# Minibinder contacts on the flagellar secretion chaperone FliS

The binder covered a largely helical surface of FliS, a flagellar secretion chaperone from Gemmatimonadota, where nonpolar patches were bordered by charged side chains and short loops. None of these 92-residue binders was made or assayed; all structures and binding effects were predicted.

Target sequence: MSYATQASTYREMEVLSASPGQLVVMLYDHLLVALRRTHIAMEAHNPELRSSHLDRARLVITELLATLDREAGGEVAENLSALYTFFFTELVDLGLHPDVVRLGRVTAMVTDLRDAFAQASGVGLQSVAS

Starting binder sequence: MDNFKELLKKYFGINPSSESELIDFILEFFKAHTSSDDFLDKLEEYFKEEFSDLSEEEIREIFKKAKEKRSKKADEKTKSYREFLLNFFEND

In silico complex, binder last:
């Protein structure tokens, strides 16, 4: 078994065994990776990579929006819906008009969301199950 | 919970006046994306250690109410997230 196959198998097992809270943190982390890669593509003046990484970022945002439970999540869920919609529209415009400052703002906001969710769910405490 | 207080104030304009109110908003945040009885049980034990102004009984009652309002779709959302992540890696 190659290292690539072994790493892929471990990644699948990690996702399959993840708690609901861990899955959400993983979604935020993958969004942050896509945003950081977008930033690198902007600095490299590479519009094809910029577009590709923004597409990946919007896919994660779409998943978060599509699965959002507005009835169970009340006022916070409505605020999250507005925030995710803002992220989506910013990333669409950043595909047309690259702006590292606006990208940085979105990245900081997603970081704040990720850190808040991780802290409250106990994921940042090294999941006691491991 | 400093991160969550800052998030509520900074992005949502919500400034909880008590630990009980803060916990209610944290639970809304989790119920928006994930909430199962097992997850809520783990979160309840974590909150008993994190909040000093509330008794364990007060925290238990908050979580009892949250379980009564639990979304029937919580398990479906967890499954959707899991499937998304598996596909996301394979297309990366």
């Amino acid at each position: 078994m190659s290292y690539a196959t072994q790493a892929s198998t471990y990644r699948e097992m990690e996702v399959l065994s993840a708690s609901p809270g861990q899955l959400v943190v993983m979604l935020y982390d993958h969004l942050l990776v896509a945003l950081r890669r977008t930033h690198i593509a902007m600095e490299a003046h590479n519009p094809e990579l910029r577009s590709s990484h923004l597409d990946r970022a919007r896919l994660v945002i779409t998943e978060l929006l599509a699965t959002l439970d507005r009835e169970a999540g009340g006022e916070v869920a409505e605020n999250l819906s507005a925030l995710y919609t803002f992220f989506f529209t910013e990333l669409v415009d950043l595909g047309l008009h690259p702006d590292v400052v606006r990208l940085g703002r979105v990245t900081a906001m997603v970081t704040d969301l990720r850190d808040a969710f991780a802290q409250a769910s106990g994921v940042g405490l090294q999941s006691v199950a491991s | 919970m400093d991160n969550f207080k800052e998030l509520l104030k900074k992005y949502f304009g919500i400034n909880p006046s008590s630990e009980s109110e803060l916990i209610d908003f944290i639970l809304e945040f989790f119920k928006a994306h994930t909430s199962s009885d097992d997850f809520l049980d783990k979160l309840e034990e974590y909150f008993k250690e994190e909040f000093s102004d509330l008794s364990e009984e007060e925290i238990r009652e908050i979580f009892k109410k949250a379980k009564e309002k639990r979304s029937k779709k919580a398990d479906e959302k967890t499954k959707s997230y899991r499937e998304f992540l598996l596909n996301f890696f394979e297309n990366d």

Binder helices 1 and 2 lay against the target surface around V76, L80 and F117, and helix 3 passed the target's S19–G21 segment. Binder helix 5 followed a strip lined by target V15, L23, L27 and V60. Mutations always refer to the binder, and each design was built on the running best, initially the starting sequence.

## Helices 1 to 3

For the binder carrying E28→Q/K31→V, the predicted association was favored over the starting design. In helix 2, Q28 kept glutamate's hydrogen bonds to the backbone of target E75 and V76, while V31 met target A72 as lysine had. Neutral side chains may suit this edge, but their contributions were not separated. Both mutations were carried forward.

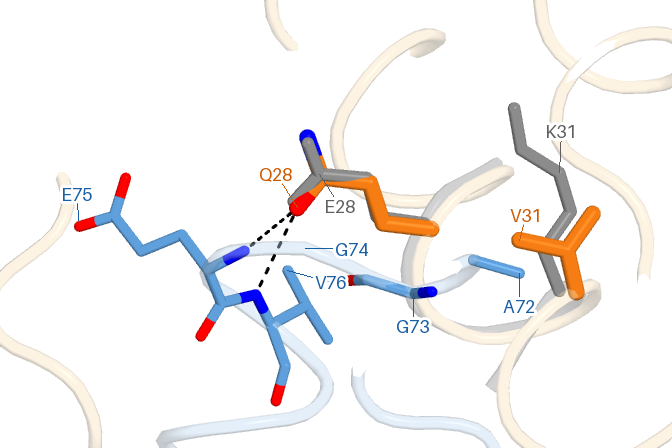
E28→Q/K31→V beside target A72–V76, with old side chains in gray, new ones in orange and target residues in blue. In every panel, a dashed line is a polar contact in that particular model; the text follows the consensus of the predictions, so the two can differ.

Computed binding strength for the F39→E/E76→K variant was higher than for the running best. In helix 3, F39 had rested on target P20 and G21. E39 stayed against P20 and added hydrogen bonds to target S19 and the G21 backbone, plausibly because a carboxylate suits the donors at the start of a helix. Binder position 76 had no persistent target contact in either form. Both mutations were retained.

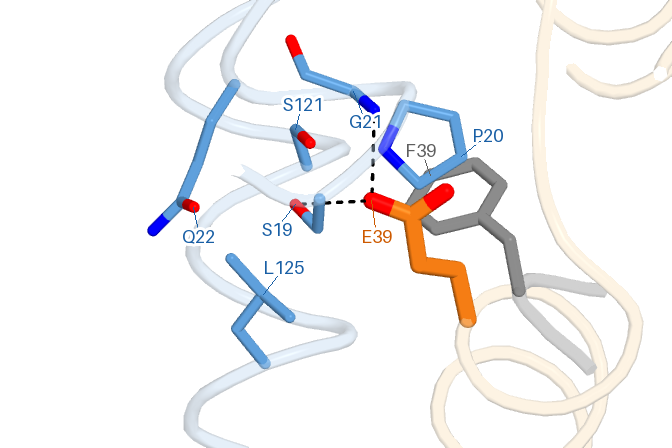
F39→E near target S19, P20 and G21.

Variant Y11→V/A32→D was predicted to be strongly affinity-lowering and was discarded. In helix 1, valine lost tyrosine's hydrogen bond to target D112 and its contact with target M109. In helix 2, D32 gave up alanine's backbone hydrogen bond to target D69 and only grazed that loop, perhaps repelled by its charge. Either mutation could have been responsible.

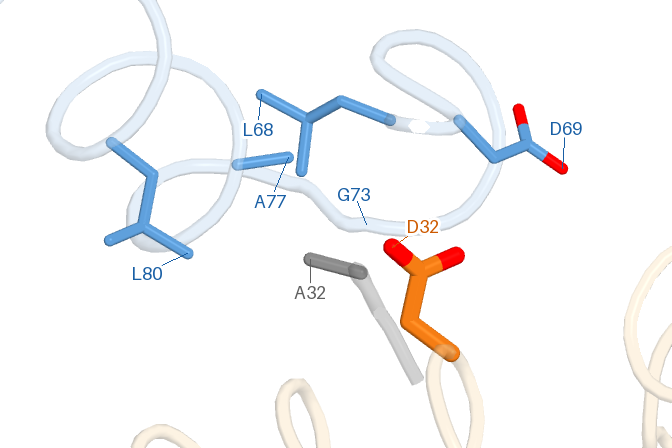
A32→D near target L68, D69 and A77.

With V31→I/E39→R, the modelled association was strongly disfavored relative to the running best. I31 still met target A72. R39 hydrogen-bonded to target S19 and the S121 backbone but left P20 and G21. Arginine cannot accept a hydrogen bond from a backbone NH, making it the likelier cause, although it was not tested alone.

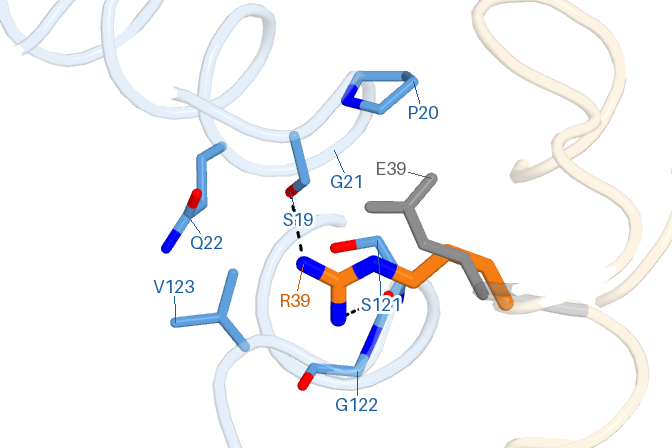
E39→R among target S19–Q22 and S121–V123.

## Helix 5 and contacts across the interface

Predicted binding strength for the A32→L/F89→L variant was level with the running best, which was kept. L32 preserved the backbone hydrogen bond to target D69 and added contacts with target L68 and V76, so there appeared to be room beyond alanine. In helix 5, L89 retained target R11 and H30 but lost V15. A gain and a loss may have cancelled.

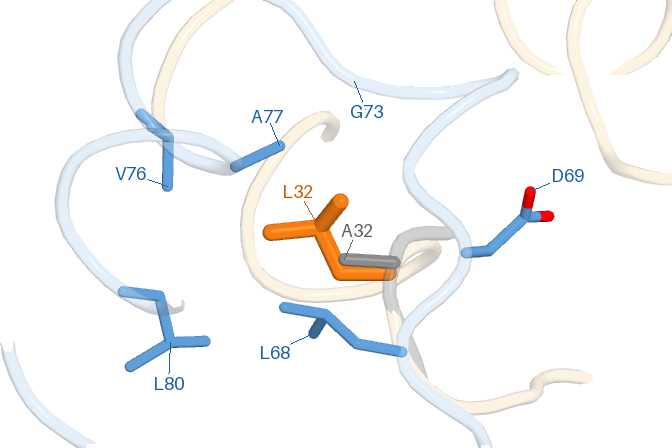
A32→L near target L68, D69, V76 and A77.

Variant K73→Y/S80→K, in helix 5, was classed as affinity-preserving in the prediction and was not adopted. Y73 forfeited lysine's salt bridges to target D69 and E71, whereas K80 replaced serine's hydrogen bond to target E63 with a salt bridge and also touched target T67. Charge pairing was thus relocated, possibly with little net effect.

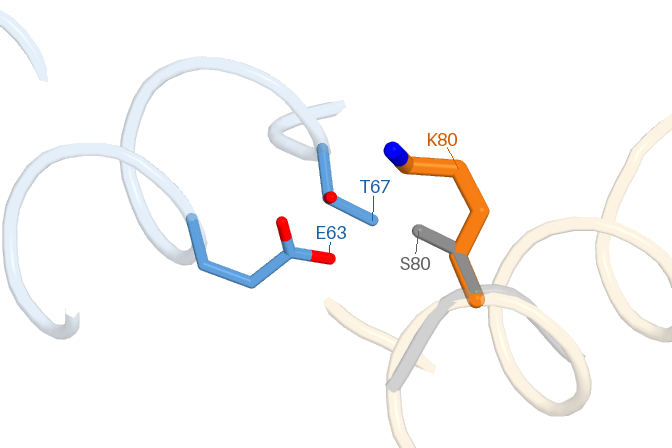
S80→K beside target E63 and T67.

For the binder carrying F12→Y/E39→N, the computed association was far less favorable than for the running best. F12, in helix 1, had lain against target N79, L80 and L83; tyrosine shifted toward V76 and left both leucines, perhaps because its hydroxyl resisted burial. The shorter, neutral N39 lost the hydrogen bonds to target S19 and G21. Both changes could have contributed.

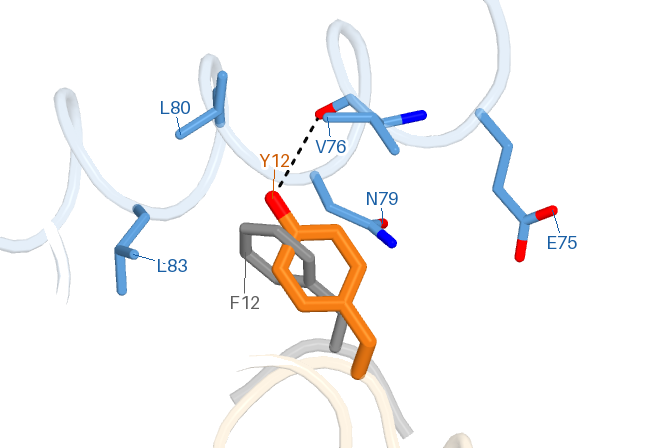
F12→Y near target V76, N79, L80 and L83.

Expected binding strength for the K69→Y/L85→Y variant fell below that of the running best. Binder position 69, in helix 4, only skimmed the target in either form. In helix 5, Y85 gained a hydrogen bond to target H30 but lost leucine's contacts with target L23 and L27, suggesting that the larger, polar ring fitted this nonpolar strip less well.

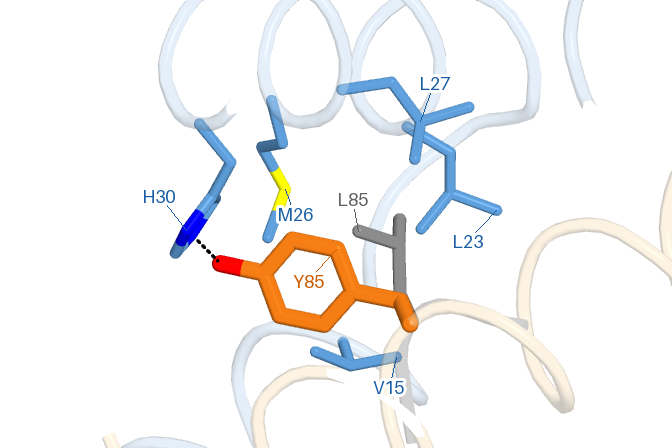
L85→Y among target V15, L23, M26, L27 and H30.

Variant D2→L/F84→D was modelled as affinity-lowering. L2, in helix 1, made firmer contact with target Q119. In helix 5, however, D84 abandoned the ring's contacts with target L27, L59 and V60 and placed a negative charge near target E63. Lost packing and repulsion probably outweighed any benefit at the N terminus.

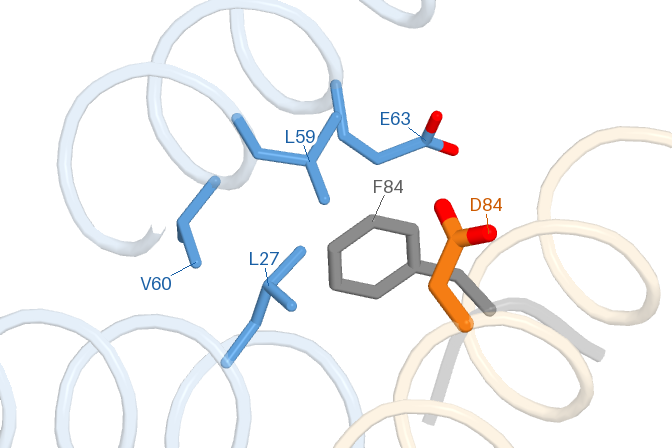
F84→D beside target L27, L59, V60 and E63.

## Side chains around the rim

With Y46→F, the predicted association was on par with the running best, and tyrosine was kept. Either ring on helix 3 lay against target V123, so the hydroxyl appeared dispensable.

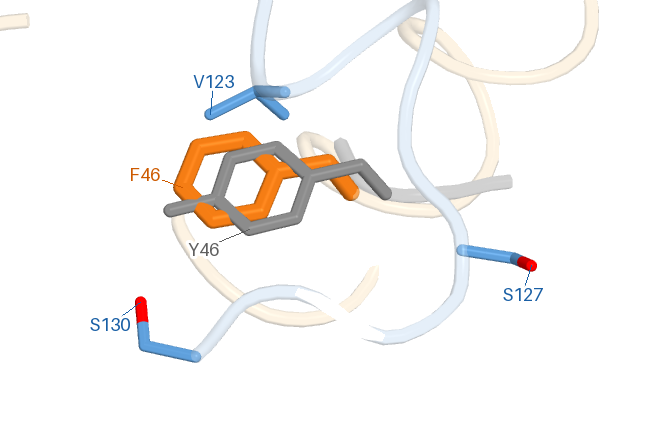
Y46→F near target V123.

Computed binding strength for the E90→V variant matched the running best, which stood. Glutamate, near the end of helix 5, had sat close to the like-charged target E12, whereas valine made no lasting contact. That apparent repulsion probably cost little.

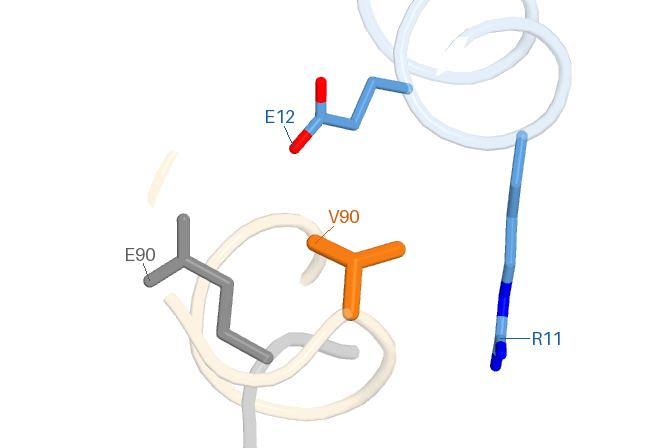
E90→V near target R11 and E12.

Variant E39→M was annotated as affinity-lowering in the prediction. Methionine lost the hydrogen bonds to target S19 and the G21 backbone, along with the P20 contact, and merely brushed G21. This single mutation isolated the value of glutamate, consistent with the poor showing of the designs containing R39 or N39.

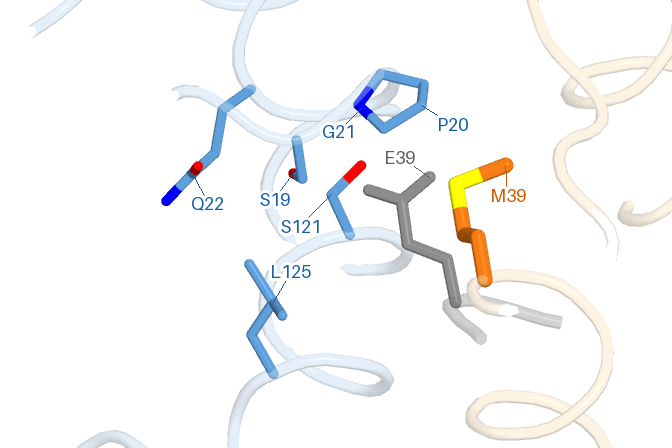
E39→M near target S19, P20 and G21.

For the binder carrying F88→H, the modelled association was comparable to the running best, and phenylalanine stayed. In helix 5, histidine gave up target H30, V60 and a backbone hydrogen bond to R56, but remained against R56 and reached L59. This site seemed to tolerate a more polar ring.

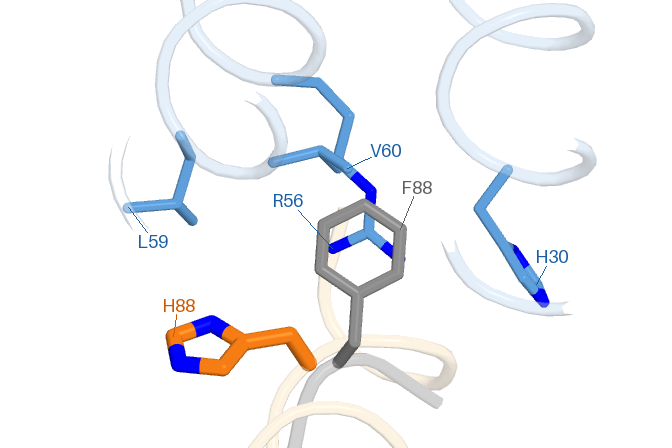
F88→H among target H30, R56, L59 and V60.

Predicted binding strength for the S35→P/S36→R variant was level with the running best, so neither mutation was kept. In the loop after helix 2, proline approached target P20 as loosely as serine had, while R36 extended the existing P20 contact to target S19 without evident benefit.

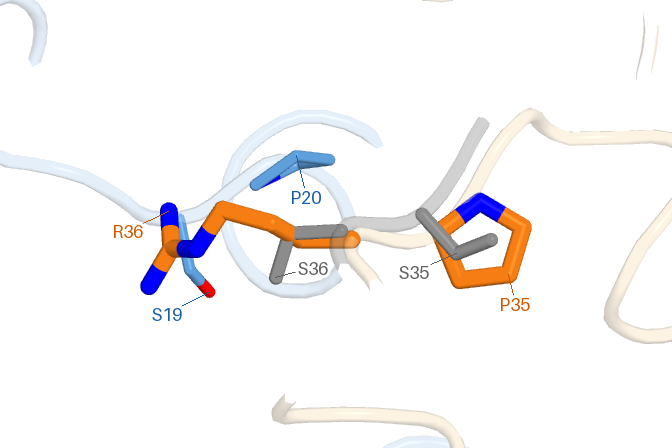
S35→P/S36→R beside target S19 and P20.

## Helices 1 and 2 and the adjoining loops

Variant F4→W was predicted to be affinity-preserving and was not carried forward. The larger ring on helix 1 covered the same target residues, A116 and A120, and apparently found little more to bury.

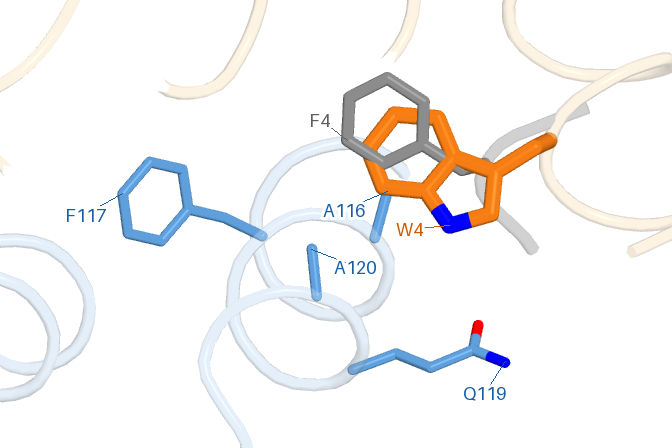
F4→W near target A116 and A120.

With I14→N/F30→W, the computed association was again on par with the running best, which remained unchanged. N14, in the loop after helix 1, lost isoleucine's contact with target E75. In helix 2, W30 kept target F117, A120 and S121 and added G21. The effects were either small or compensating.

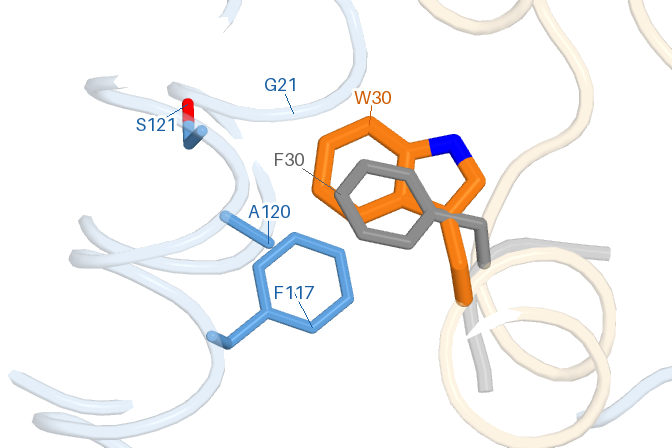
F30→W among target G21, F117, A120 and S121.

Modelled binding strength for the A32→E/T34→I variant was lower than for the running best. E32 hydrogen-bonded to the backbone of target D69 and G73 but lost alanine's backbone pairing with D69 and its contact with target A77. In the following loop, I34 lost threonine's contact with target P20. Both acids at binder position 32 thus disrupted a pairing that leucine preserved, although none was tested alone.

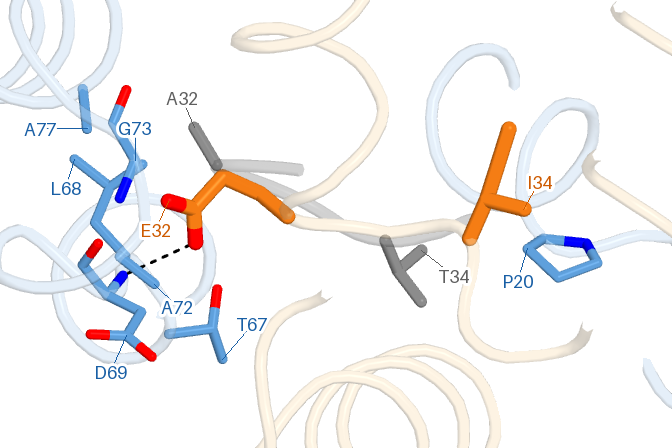
A32→E/T34→I near target P20, T67, D69, G73 and A77.

Variant T34→N was computed to be affinity-enhancing and became the running best. Asparagine exchanged the contact with target P20 for a hydrogen bond to the backbone of target T67. Isoleucine had also left P20 but could offer no such bond, so the amide probably accounted for the gain, despite binder Y81 losing its own hydrogen bond to T67.

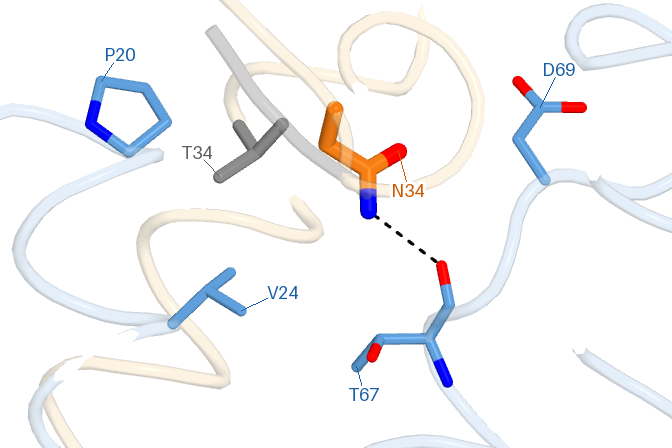
T34→N near target P20 and T67.

For the binder carrying D2→I/H33→Q, the predicted association was disfavored relative to the running best. Neither residue at binder position 2 engaged the target persistently. In helix 2, Q33 kept histidine's hydrogen bond to target Y84 and added one to target Y28, but lost target L68. The ring may have filled this pocket better, although the contacts did not clearly explain the decline, and both designs lacking D2 fared worse.

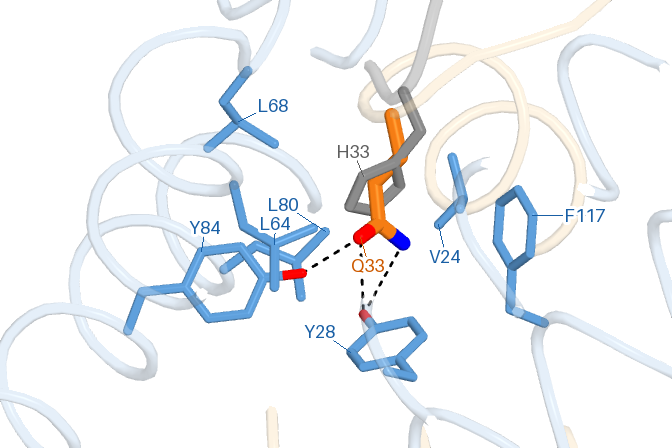
H33→Q among target V24, Y28, L68, L80, Y84 and F117.

## The resulting interface

The best design overall carried E28→Q/K31→V/T34→N/F39→E/E76→K. It was predicted to bind far better than the starting sequence, with a confidently modelled interface.

Final binder sequence: MDNFKELLKKYFGINPSSESELIDFILQFFVAHNSSDDELDKLEEYFKEEFSDLSEEEIREIFKKAKEKRSKKADKKTKSYREFLLNFFEND

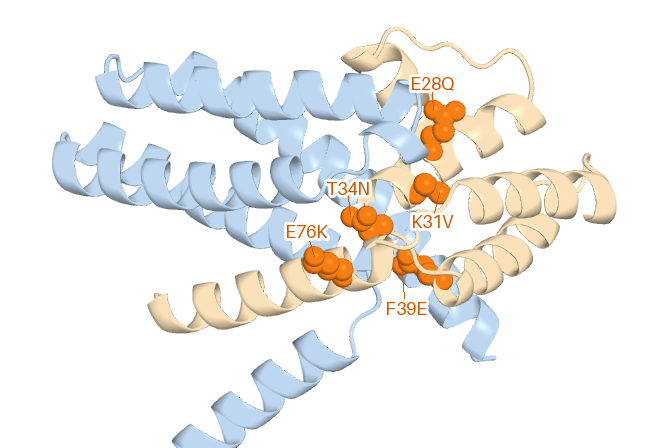
The final complex, with the target in pale blue, the binder in pale orange and side chains differing from the start as orange spheres.

The predictions favored nonpolar packing secured by well-placed hydrogen bonds. The clearest preferences, each supported by a single mutation, were for binder E39 at the target's S19–G21 segment and binder N34 at the target's T67 backbone. Neutral Q28 and V31 were favored as a pair.

Paired mutations suggested keeping binder F12 against target L80 and L83, binder F84 and L85 on the strip around target L27, binder Y11 beside target D112, and binder H33 near target Y84. Binder F29, Y81 and R82 also made extensive contacts but were never varied. Larger rings at binder positions 4 and 30 brought no evident gain.

The predictions argued against replacing binder E39 with methionine, arginine or asparagine, placing acids at binder positions 32 and 84 near target D69 and E63, and introducing tyrosine at positions 12 and 85, where it lost contact with the target's leucines.